Side-chain requirements for an antibody Fv directed at the ICEBs1 excisionase

This site on the ICEBs1 excisionase from Bacillota poses a mixed chemical problem. A binder must cover nonpolar side chains on loops, satisfy exposed backbone groups and accommodate charged residues on the adjoining helices. All structures and binding outcomes here are computer predictions, not measurements.

Target: MNAKTDDVFVRSAELQEMLGVKRTKAFLIIKQLNKELADKGYITIRGRVPRKYFYERLGIVGAKA

Starting Fv: VH: QVQLVQSGAEVKKPGSSVKVSCKASGGSISDFIVSWVRQAPGQGLEWMGWILPRYGVINYAQKFQGRVIITADESSNTAYMELNSLKSEDTAVYYCAKERVIYNAYGYLTKDIPLDIWGQGTMVTVSS VL: DIVLTQTPLSLPVSLGDQASISCRSSQSLQDSNGNDYLHWYLQKPGQSPKLLIYKASNRFSGVPDRFSGSGSGTDFTLKISRVEAEDLGVYFCSQSLTPSSVTFGAGTKLELK

Structure prediction before any mutation:
């Protein structure tokens, strides 16, 4: 059965606000994260990325100076 | 338990199109992948593509890209496969089949059980 | 494209025999978690294919325990411990390593001698 989709995904608008980036950059970030998940065998949805994956990757990226 | 019932056999002329339906019962078509697989007479199985209707996610096999259109109508609980520009080589039985998807604890969407329920098949014959 | 090669293409048996069917993949079907995305189907004459084994070794619901799957990476085997008349037909292996690509082996026909 499906989980609630809106609670589990980050979309472009939310990502722009959280990271202070413009739409084009936000789209590229979502596309890259979805490519990483697809390479791991997961089904991805254009324009949104799982919230937990976004936070995991944000923390890793943010930790690297 | 989900069941898939397909439309009846079709005889088509080269250059025409065919649209095969796949009606689900015992579950919502929005909740699983519907895959399309064909089998030419005496031949093996050939995957054509799939749809996950809840999110509008569609994937086509490269061989059929540009000729196949896979859709779903959630109100009738029915998926469709349309194959255009038919040739005699397209004579085959066309199957729809279900794949179970699941969210894991992190919200990652993955295939769980592949092609577990199949429709009865639809024979499409392309001849002059 | 991932190519699956089944051997043998025809397997004549007597009822009660053990049968063994091989599927080899042109590249590894194992993900980073160790799951192998190789599946086995049986198509009886005049019928749709039916799932037997998924992810190399998991028996699908309702499949008799005389069917077993094994192997990993590129080499996989389906075994039938004691062939029954209802087991006759064509066996296909299939891979679904990525969600956007599915391929099938050419099939192995299990038939009476």
């Amino acid at each position: 059965m499906n989980a609630k989709t809106d609670d589990v995904f980050v979309r472009s608008a939310e990502l722009q606000e959280m990271l202070g980036v413009k739409r084009t950059k936000a789209f590229l970030i979502i596309k890259q994260l979805n490519k990483e998940l697809a390479d791991k065998g997961y089904i991805t949805i254009r324009g949104r990325v799982p919230r937990k994956y976004f936070y995991e990757r944000l923390g890793i990226v943010g930790a690297k100076a | 338990q989900v069941q898939l019932v397909q439309s009846g056999a079709e005889v088509k002329k080269p250059g025409s199109s065919v649209k095969v339906s796949c009606k689900a019962s015992g579950g919502s078509i929005s909740d699983f992948i519907v895959s399309w697989v064909r089998q030419a007479p005496g031949q093996g199985l050939e995957w054509m593509g799939w749809i996950l209707p809840r999110y509008g996610v569609i994937n086509y096999a490269q061989k059929f890209q540009g000729r196949v259109i896979i859709t779903a109508d959630e109100s009738s609980n029915t998926a469709y496969m349309e194959l255009n520009s038919l040739k005699s080589e397209d004579t085959a039985v066309y199957y729809c089949a279900k794949e179970r998807v699941i969210y894991n604890a992190y919200g990652y969407l993955t295939k769980d059980i592949p092609l577990d329920i199949w429709g009865q098949g639809t024979m499409v014959t392309v001849s002059s | 494209d991932i190519v699956l090669t089944q051997t043998p293409l025809s397997l004549p048996v007597s009822l009660g025999d053990q049968a063994s069917i091989s599927c080899r993949s042109s590249q590894s079907l194992q993900d980073s978690n160790g799951n192998d995305y190789l599946h086995w189907y049986l198509q009886k004459p005049g019928q749709s294919p039916k799932l037997l084994i998924y992810k190399a070794s998991n028996r699908f619901s309702g499949v008799p325990d005389r069917f077993s799957g094994s192997g990993s990476g590129t080499d996989f085997t389906l075994k039938i411990s004691r062939v029954e008349a209802e087991d006759l037909g064509v066996y296909f292996c299939s891979q679904s390593l990525t969600p956007s690509s599915v391929t099938f082996g050419a099939g192995t026909k299990l038939e009476l001698k």

H: and L: mark the binder's heavy and light chains, each numbered sequentially; target residues have no prefix. The starting design, the first lead, reaches the site mainly through CDR-H3, with support from CDR-H2 and CDR-L3. Each round modifies the current lead.

(1) The first round combines H:Y103L, H:G107N and H:L109R in CDR-H3. H:Y103 contacts N2 and F9, H:G107 grazes P50, and H:L109 rests against I43, their backbones hydrogen-bonded. The swaps are predicted to weaken binding and are dropped. No reliable complex emerges, so the cause cannot be assigned.

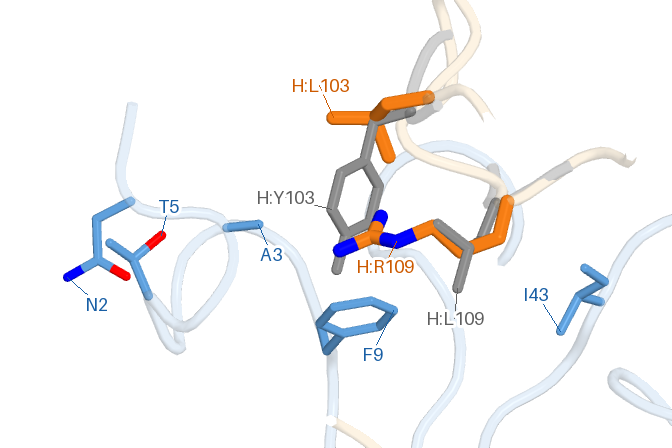
H:L109R and H:Y103L are shown with N2, F9 and I43, with old side chains gray, new ones orange and target residues blue. Throughout, dashed lines are the polar contacts of just the one model drawn; the description keeps to bonds found in a majority of the models.

(2) H:Y55W, H:Y106E and H:G107T alter a CDR-H2 tyrosine touching T5 and I45, a CDR-H3 tyrosine touching K52, and the glycine near P50. This binder is expected to engage the target less tightly than the current lead, which stands. Its placement is uncertain. Both rounds so far replace H:G107, making that position a suspect.

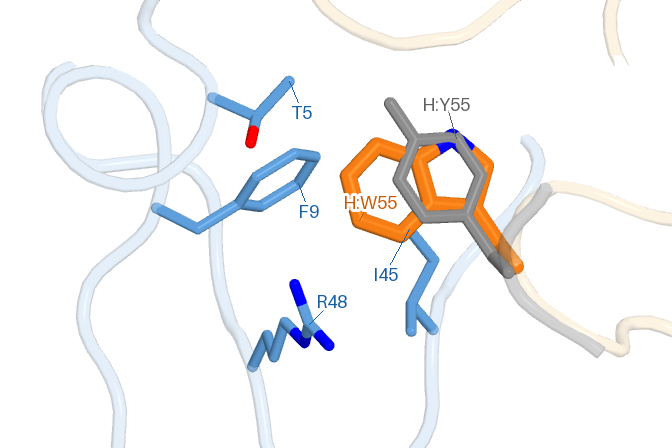
H:Y55W is shown with T5, F9, I45 and R48.

(3) L:P99I replaces a CDR-L3 proline lying against G41 and I43. With this swap, the binder is predicted to track the current lead closely, and proline stays. Isoleucine keeps only the I43 contact, suggesting that either nonpolar residue covers this spot adequately.

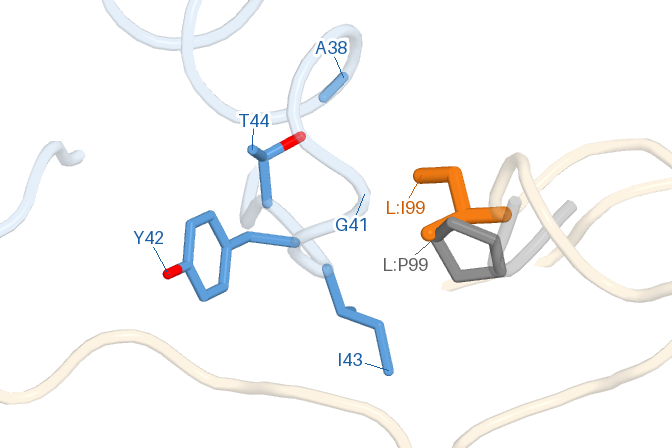
L:P99I is shown with G41, Y42 and I43.

(4) H:D31A changes a CDR-H1 residue with no persistent contact, and H:V101R a CDR-H3 valine that brushes I43. The modelled interaction suffers, and both are discarded. No dependable pose is found, although a long, charged side chain may be unwelcome beside nonpolar I43.

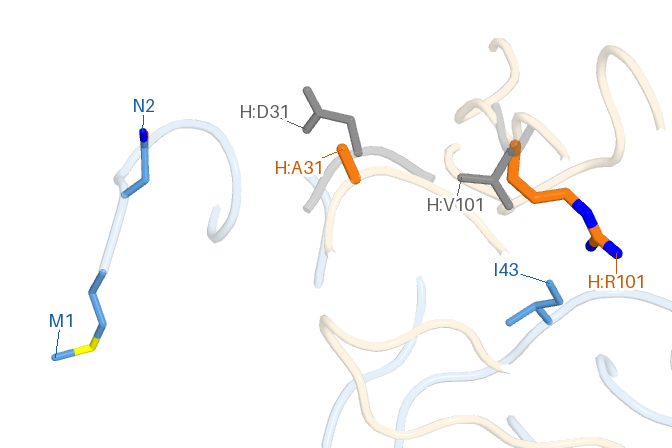
H:V101R and H:D31A are shown with M1, N2 and I43.

(5) L:D31M replaces a CDR-L1 aspartate that makes no lasting contact. Predicted binding is much higher, and the variant becomes the current lead. Methionine settles against G41 and Y42, probably because a flexible, uncharged chain can cover this loop without the cost of stripping water from a carboxylate.

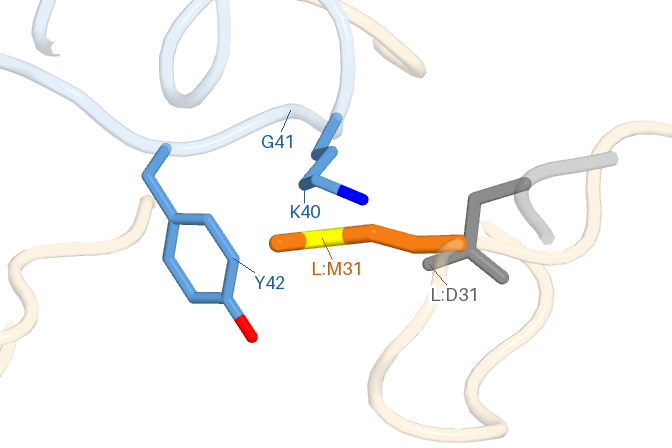
L:D31M is shown with K40, G41 and Y42.

(6) H:Y55F, H:L109T and L:M31Y change the residues touching I45, I43 and the G41–Y42 pair, respectively. Together they are predicted to weaken binding greatly and are dropped. H:F55 adds F9 and H:T109 preserves both interactions with I43, but L:Y31 reaches only G41. H:W50 also loses I43, and H:Y103 loses F9. This scattered loss of packing may explain the decline, though no single swap can be blamed.

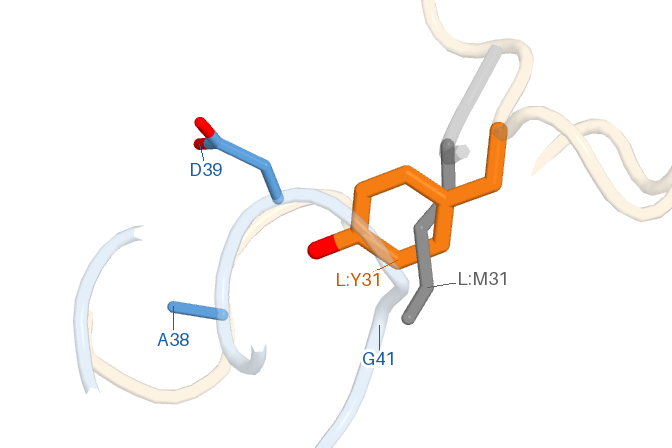
L:M31Y is shown with A38, D39 and G41, the old binder overlaid on the new pose.

(7) H:L109Y replaces the leucine that contacts and hydrogen-bonds to I43. The variant is expected to bind about as tightly as the current lead and is not adopted. Tyrosine keeps both interactions, consistent with a backbone bond that does not require one particular side chain.

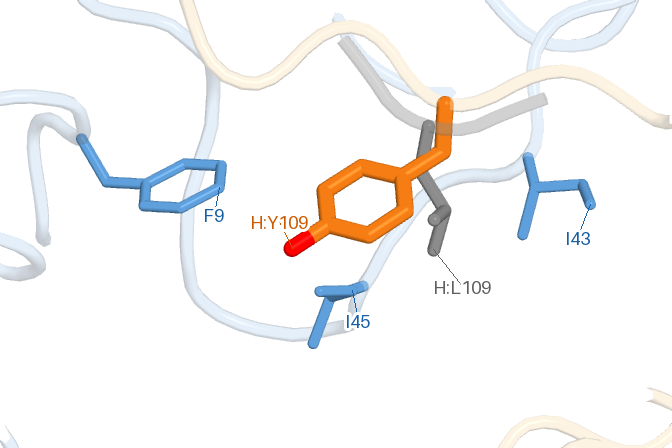
H:L109Y is shown with F9, I43 and I45.

(8) H:Y55F, H:Y106E and H:T110R alter residues resting on I45, K52 and Y42, respectively. With all three, the binder is predicted to outbind the current lead and replaces it. Each position keeps its partner, and H:E106 adds a salt bridge to K52, while L:M31 loses Y42. Charge pairing is a plausible contributor, but is not isolated. The same glutamate appeared in round 2, so that setback may have come from its companions.

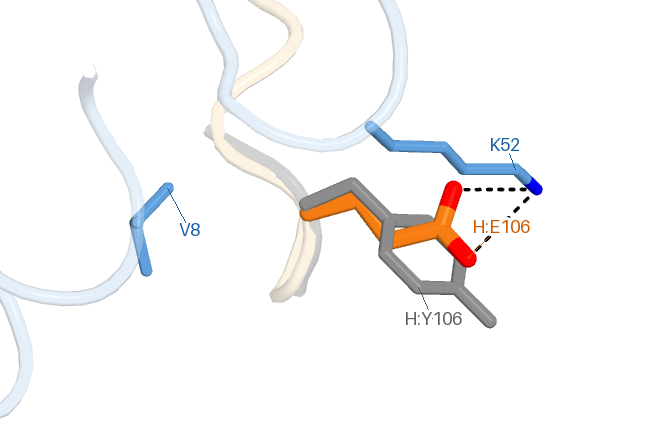
H:Y106E is shown with V8 and K52.

(9) H:Y108A is paired with L:M31I. The CDR-H3 tyrosine sits among L37, Y42, P50 and Y53 and hydrogen-bonds to the Y53 backbone; the methionine touches K40 and G41. The computed interaction suffers severely, and neither swap is kept. Alanine retains only Y42, isoleucine merely grazes K40, and H:E106 parts from K52. New contacts from H:F55 to T5 and F9, and from H:Y103 to V8, do not compensate. Removing the well-surrounded ring is probably costly, although the light-chain swap may share responsibility.

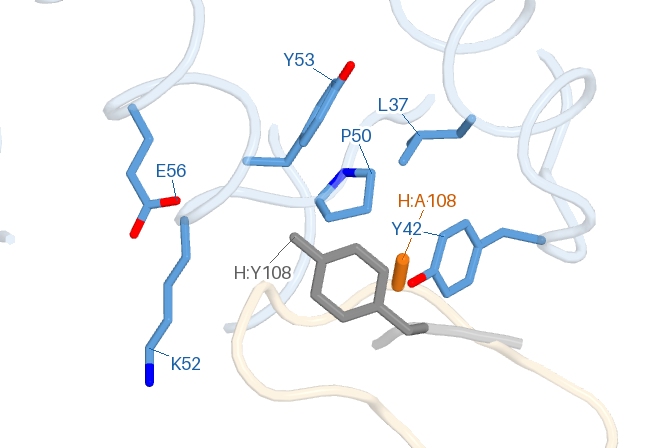
H:Y108A is shown with L37, Y42, P50 and Y53.

(10) L:Y37Q changes a CDR-L1 tyrosine with no regular target partner. Predicted binding is steady, and the current lead stands. Glutamine also finds no partner, so the position appears to lie outside the interface.

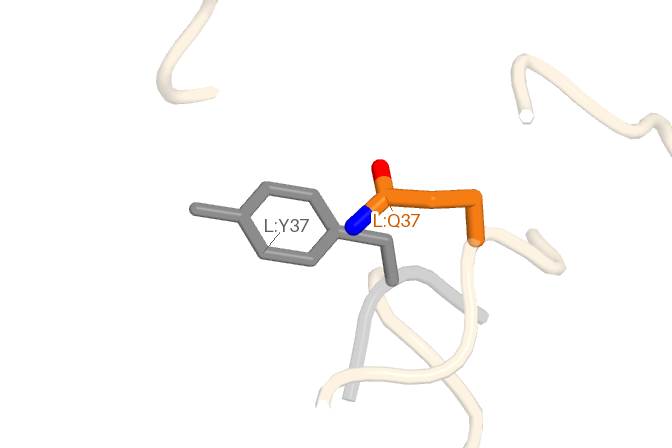
L:Y37Q is shown with no target residue near enough to draw.

(11) H:W50Y and H:R110N shrink a CDR-H2 residue on I43 and a CDR-H3 residue on Y42. The pair is predicted to weaken binding and is set aside. Asparagine still meets Y42, whereas tyrosine scarcely reaches I43. Poorer coverage of I43 is a likely cause, though losing the arginine may also matter.

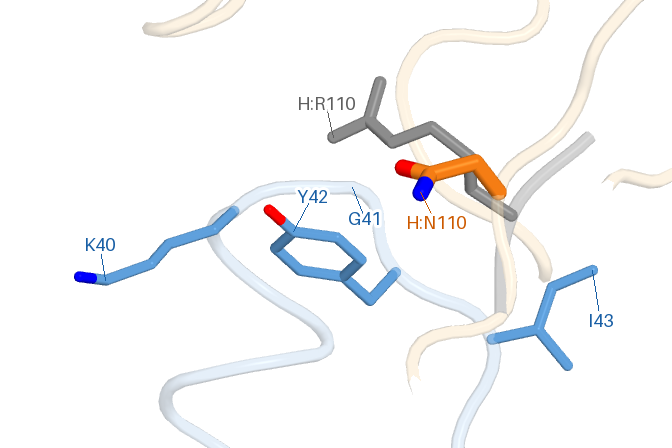
H:R110N is shown with K40, G41, Y42 and I43.

(12) H:E106D shortens the acid paired with K52. In the model, this binder holds the target about as tightly as the current lead, which keeps glutamate. Aspartate preserves the packing and the salt bridge, suggesting that either acid is long enough.

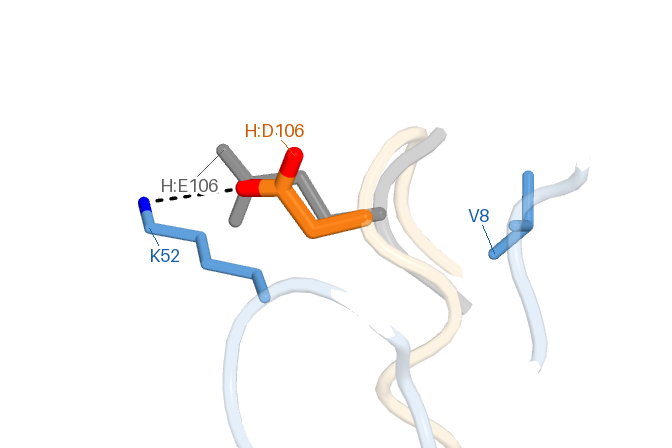
H:E106D is shown with V8 and K52.

(13) H:V57F enlarges a CDR-H2 valine that lies against I45. With phenylalanine here, the binder is predicted to fall far short of the current lead and is rejected. It cannot be placed reliably on the target; the ring may be too large for the space that valine fills.

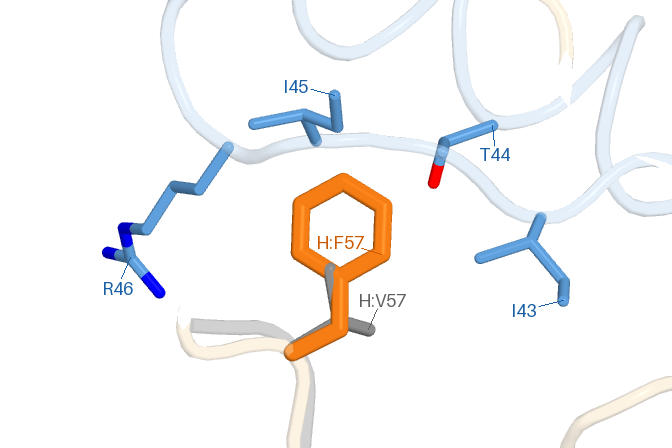
H:V57F is shown with I43, T44, I45 and R46, the variant overlaid on the earlier pose.

(14) H:L109Y returns to the leucine on I43, now with L:T98R at a CDR-L3 position lacking stable contact. The predicted interaction benefits, and both swaps enter the current lead. H:Y109 keeps the backbone bond to I43 but shifts its packing to F9. H:V101 gains I43, H:R110 gains G41, and H:Y108 exchanges P50 for K52. Since H:L109Y alone was neutral in round 7, the gain may depend on L:R98 or on the round 8 swaps. L:R98 has no stable contact to explain it.

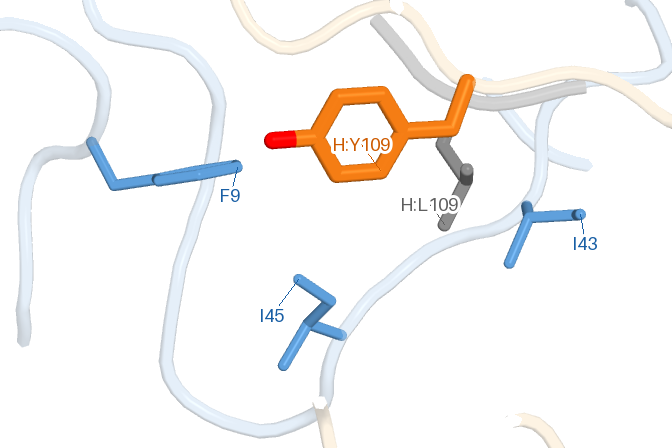
H:L109Y is shown with F9, I43 and I45.

(15) H:A105S and H:K111R change CDR-H3 residues that skim V8 and I43, respectively, and L:Y37Q changes one away from the target. Computed binding is much lower, and the swaps are dropped. H:S105 still skims V8, and L:Q37 remains unengaged. H:R111, H:L52 and H:Y109 now press against I43, while H:W50 loses it. H:Y108 regains P50, but H:Y109 loses F9 and H:R110 loses G41. Given round 10, the heavy-chain swaps are the likelier cause, perhaps through unfavorable repacking around I43.

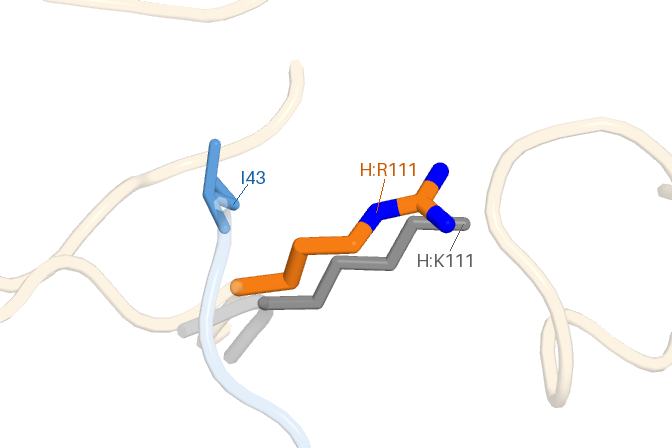
H:K111R is shown with I43.

(16) H:G107D adds a side chain where glycine lightly touches V8, F9 and P50. The swap is predicted to weaken binding sharply and is discarded. As with the variants bearing asparagine or threonine here, no trustworthy pose results. The loop probably needs glycine's small size or backbone freedom.

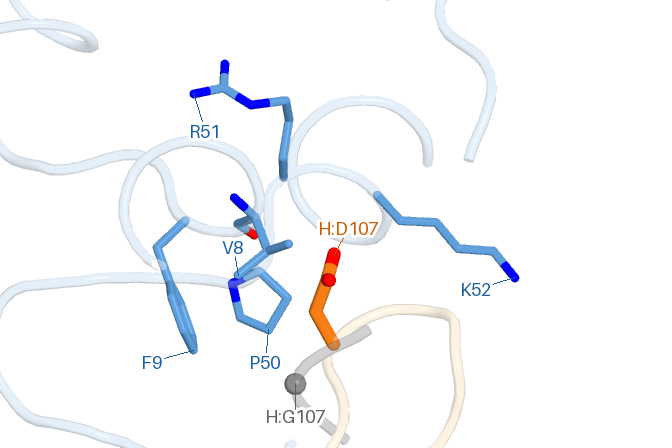
H:G107D is shown with V8, F9, P50, R51 and K52.

(17) L:N33D and L:Y37Q alter two CDR-L1 residues without sustained contacts. This binder is expected to engage about as tightly as the current lead, which is retained. Neither new residue gains a partner. H:R110 loses G41 and a hydrogen bond to the K40 backbone, and L:M31 loses K40, suggesting that these contacts contribute little.

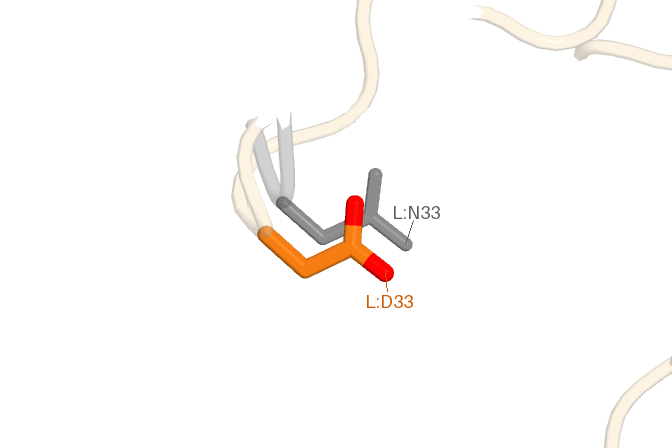
L:N33D is shown with no target residue near enough to draw.

The best design is that of round 14, carrying H:Y55F, H:Y106E, H:L109Y, H:T110R, L:D31M and L:T98R. It is predicted to bind far better than the start, with moderate confidence in the modelled interface.

Final Fv: VH: QVQLVQSGAEVKKPGSSVKVSCKASGGSISDFIVSWVRQAPGQGLEWMGWILPRFGVINYAQKFQGRVIITADESSNTAYMELNSLKSEDTAVYYCAKERVIYNAEGYYRKDIPLDIWGQGTMVTVSS VL: DIVLTQTPLSLPVSLGDQASISCRSSQSLQMSNGNDYLHWYLQKPGQSPKLLIYKASNRFSGVPDRFSGSGSGTDFTLKISRVEAEDLGVYFCSQSLRPSSVTFGAGTKLELK

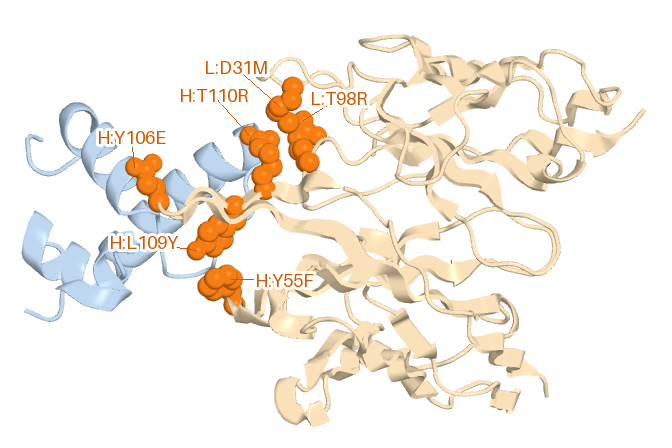
The final complex is shown with the target pale blue, the binder pale orange and side chains that differ from the start as orange spheres.

The predictions favor a binder that covers the G41–I45 loop with nonpolar side chains of suitable size: tryptophan at H:50 against I43, compact valine at H:57 against I45, and proline or isoleucine at L:99. Methionine in place of aspartate at L:31 gives the only gain traced to a single swap. In CDR-H3, they favor tyrosine at H:108 among L37, Y42 and Y53, and leucine or tyrosine at H:109 with its backbone bonded to I43. Either acid at H:106 can pair with K52. That acid, phenylalanine at H:55 and the arginines at H:110 and L:98 show a benefit only in combinations. The predictions argue most clearly against replacing glycine at H:107 or placing a bulky ring at H:57. On evidence from combined swaps, they also discourage trimming H:Y108 or H:W50, and introducing arginine beside I43 at H:101 or H:111.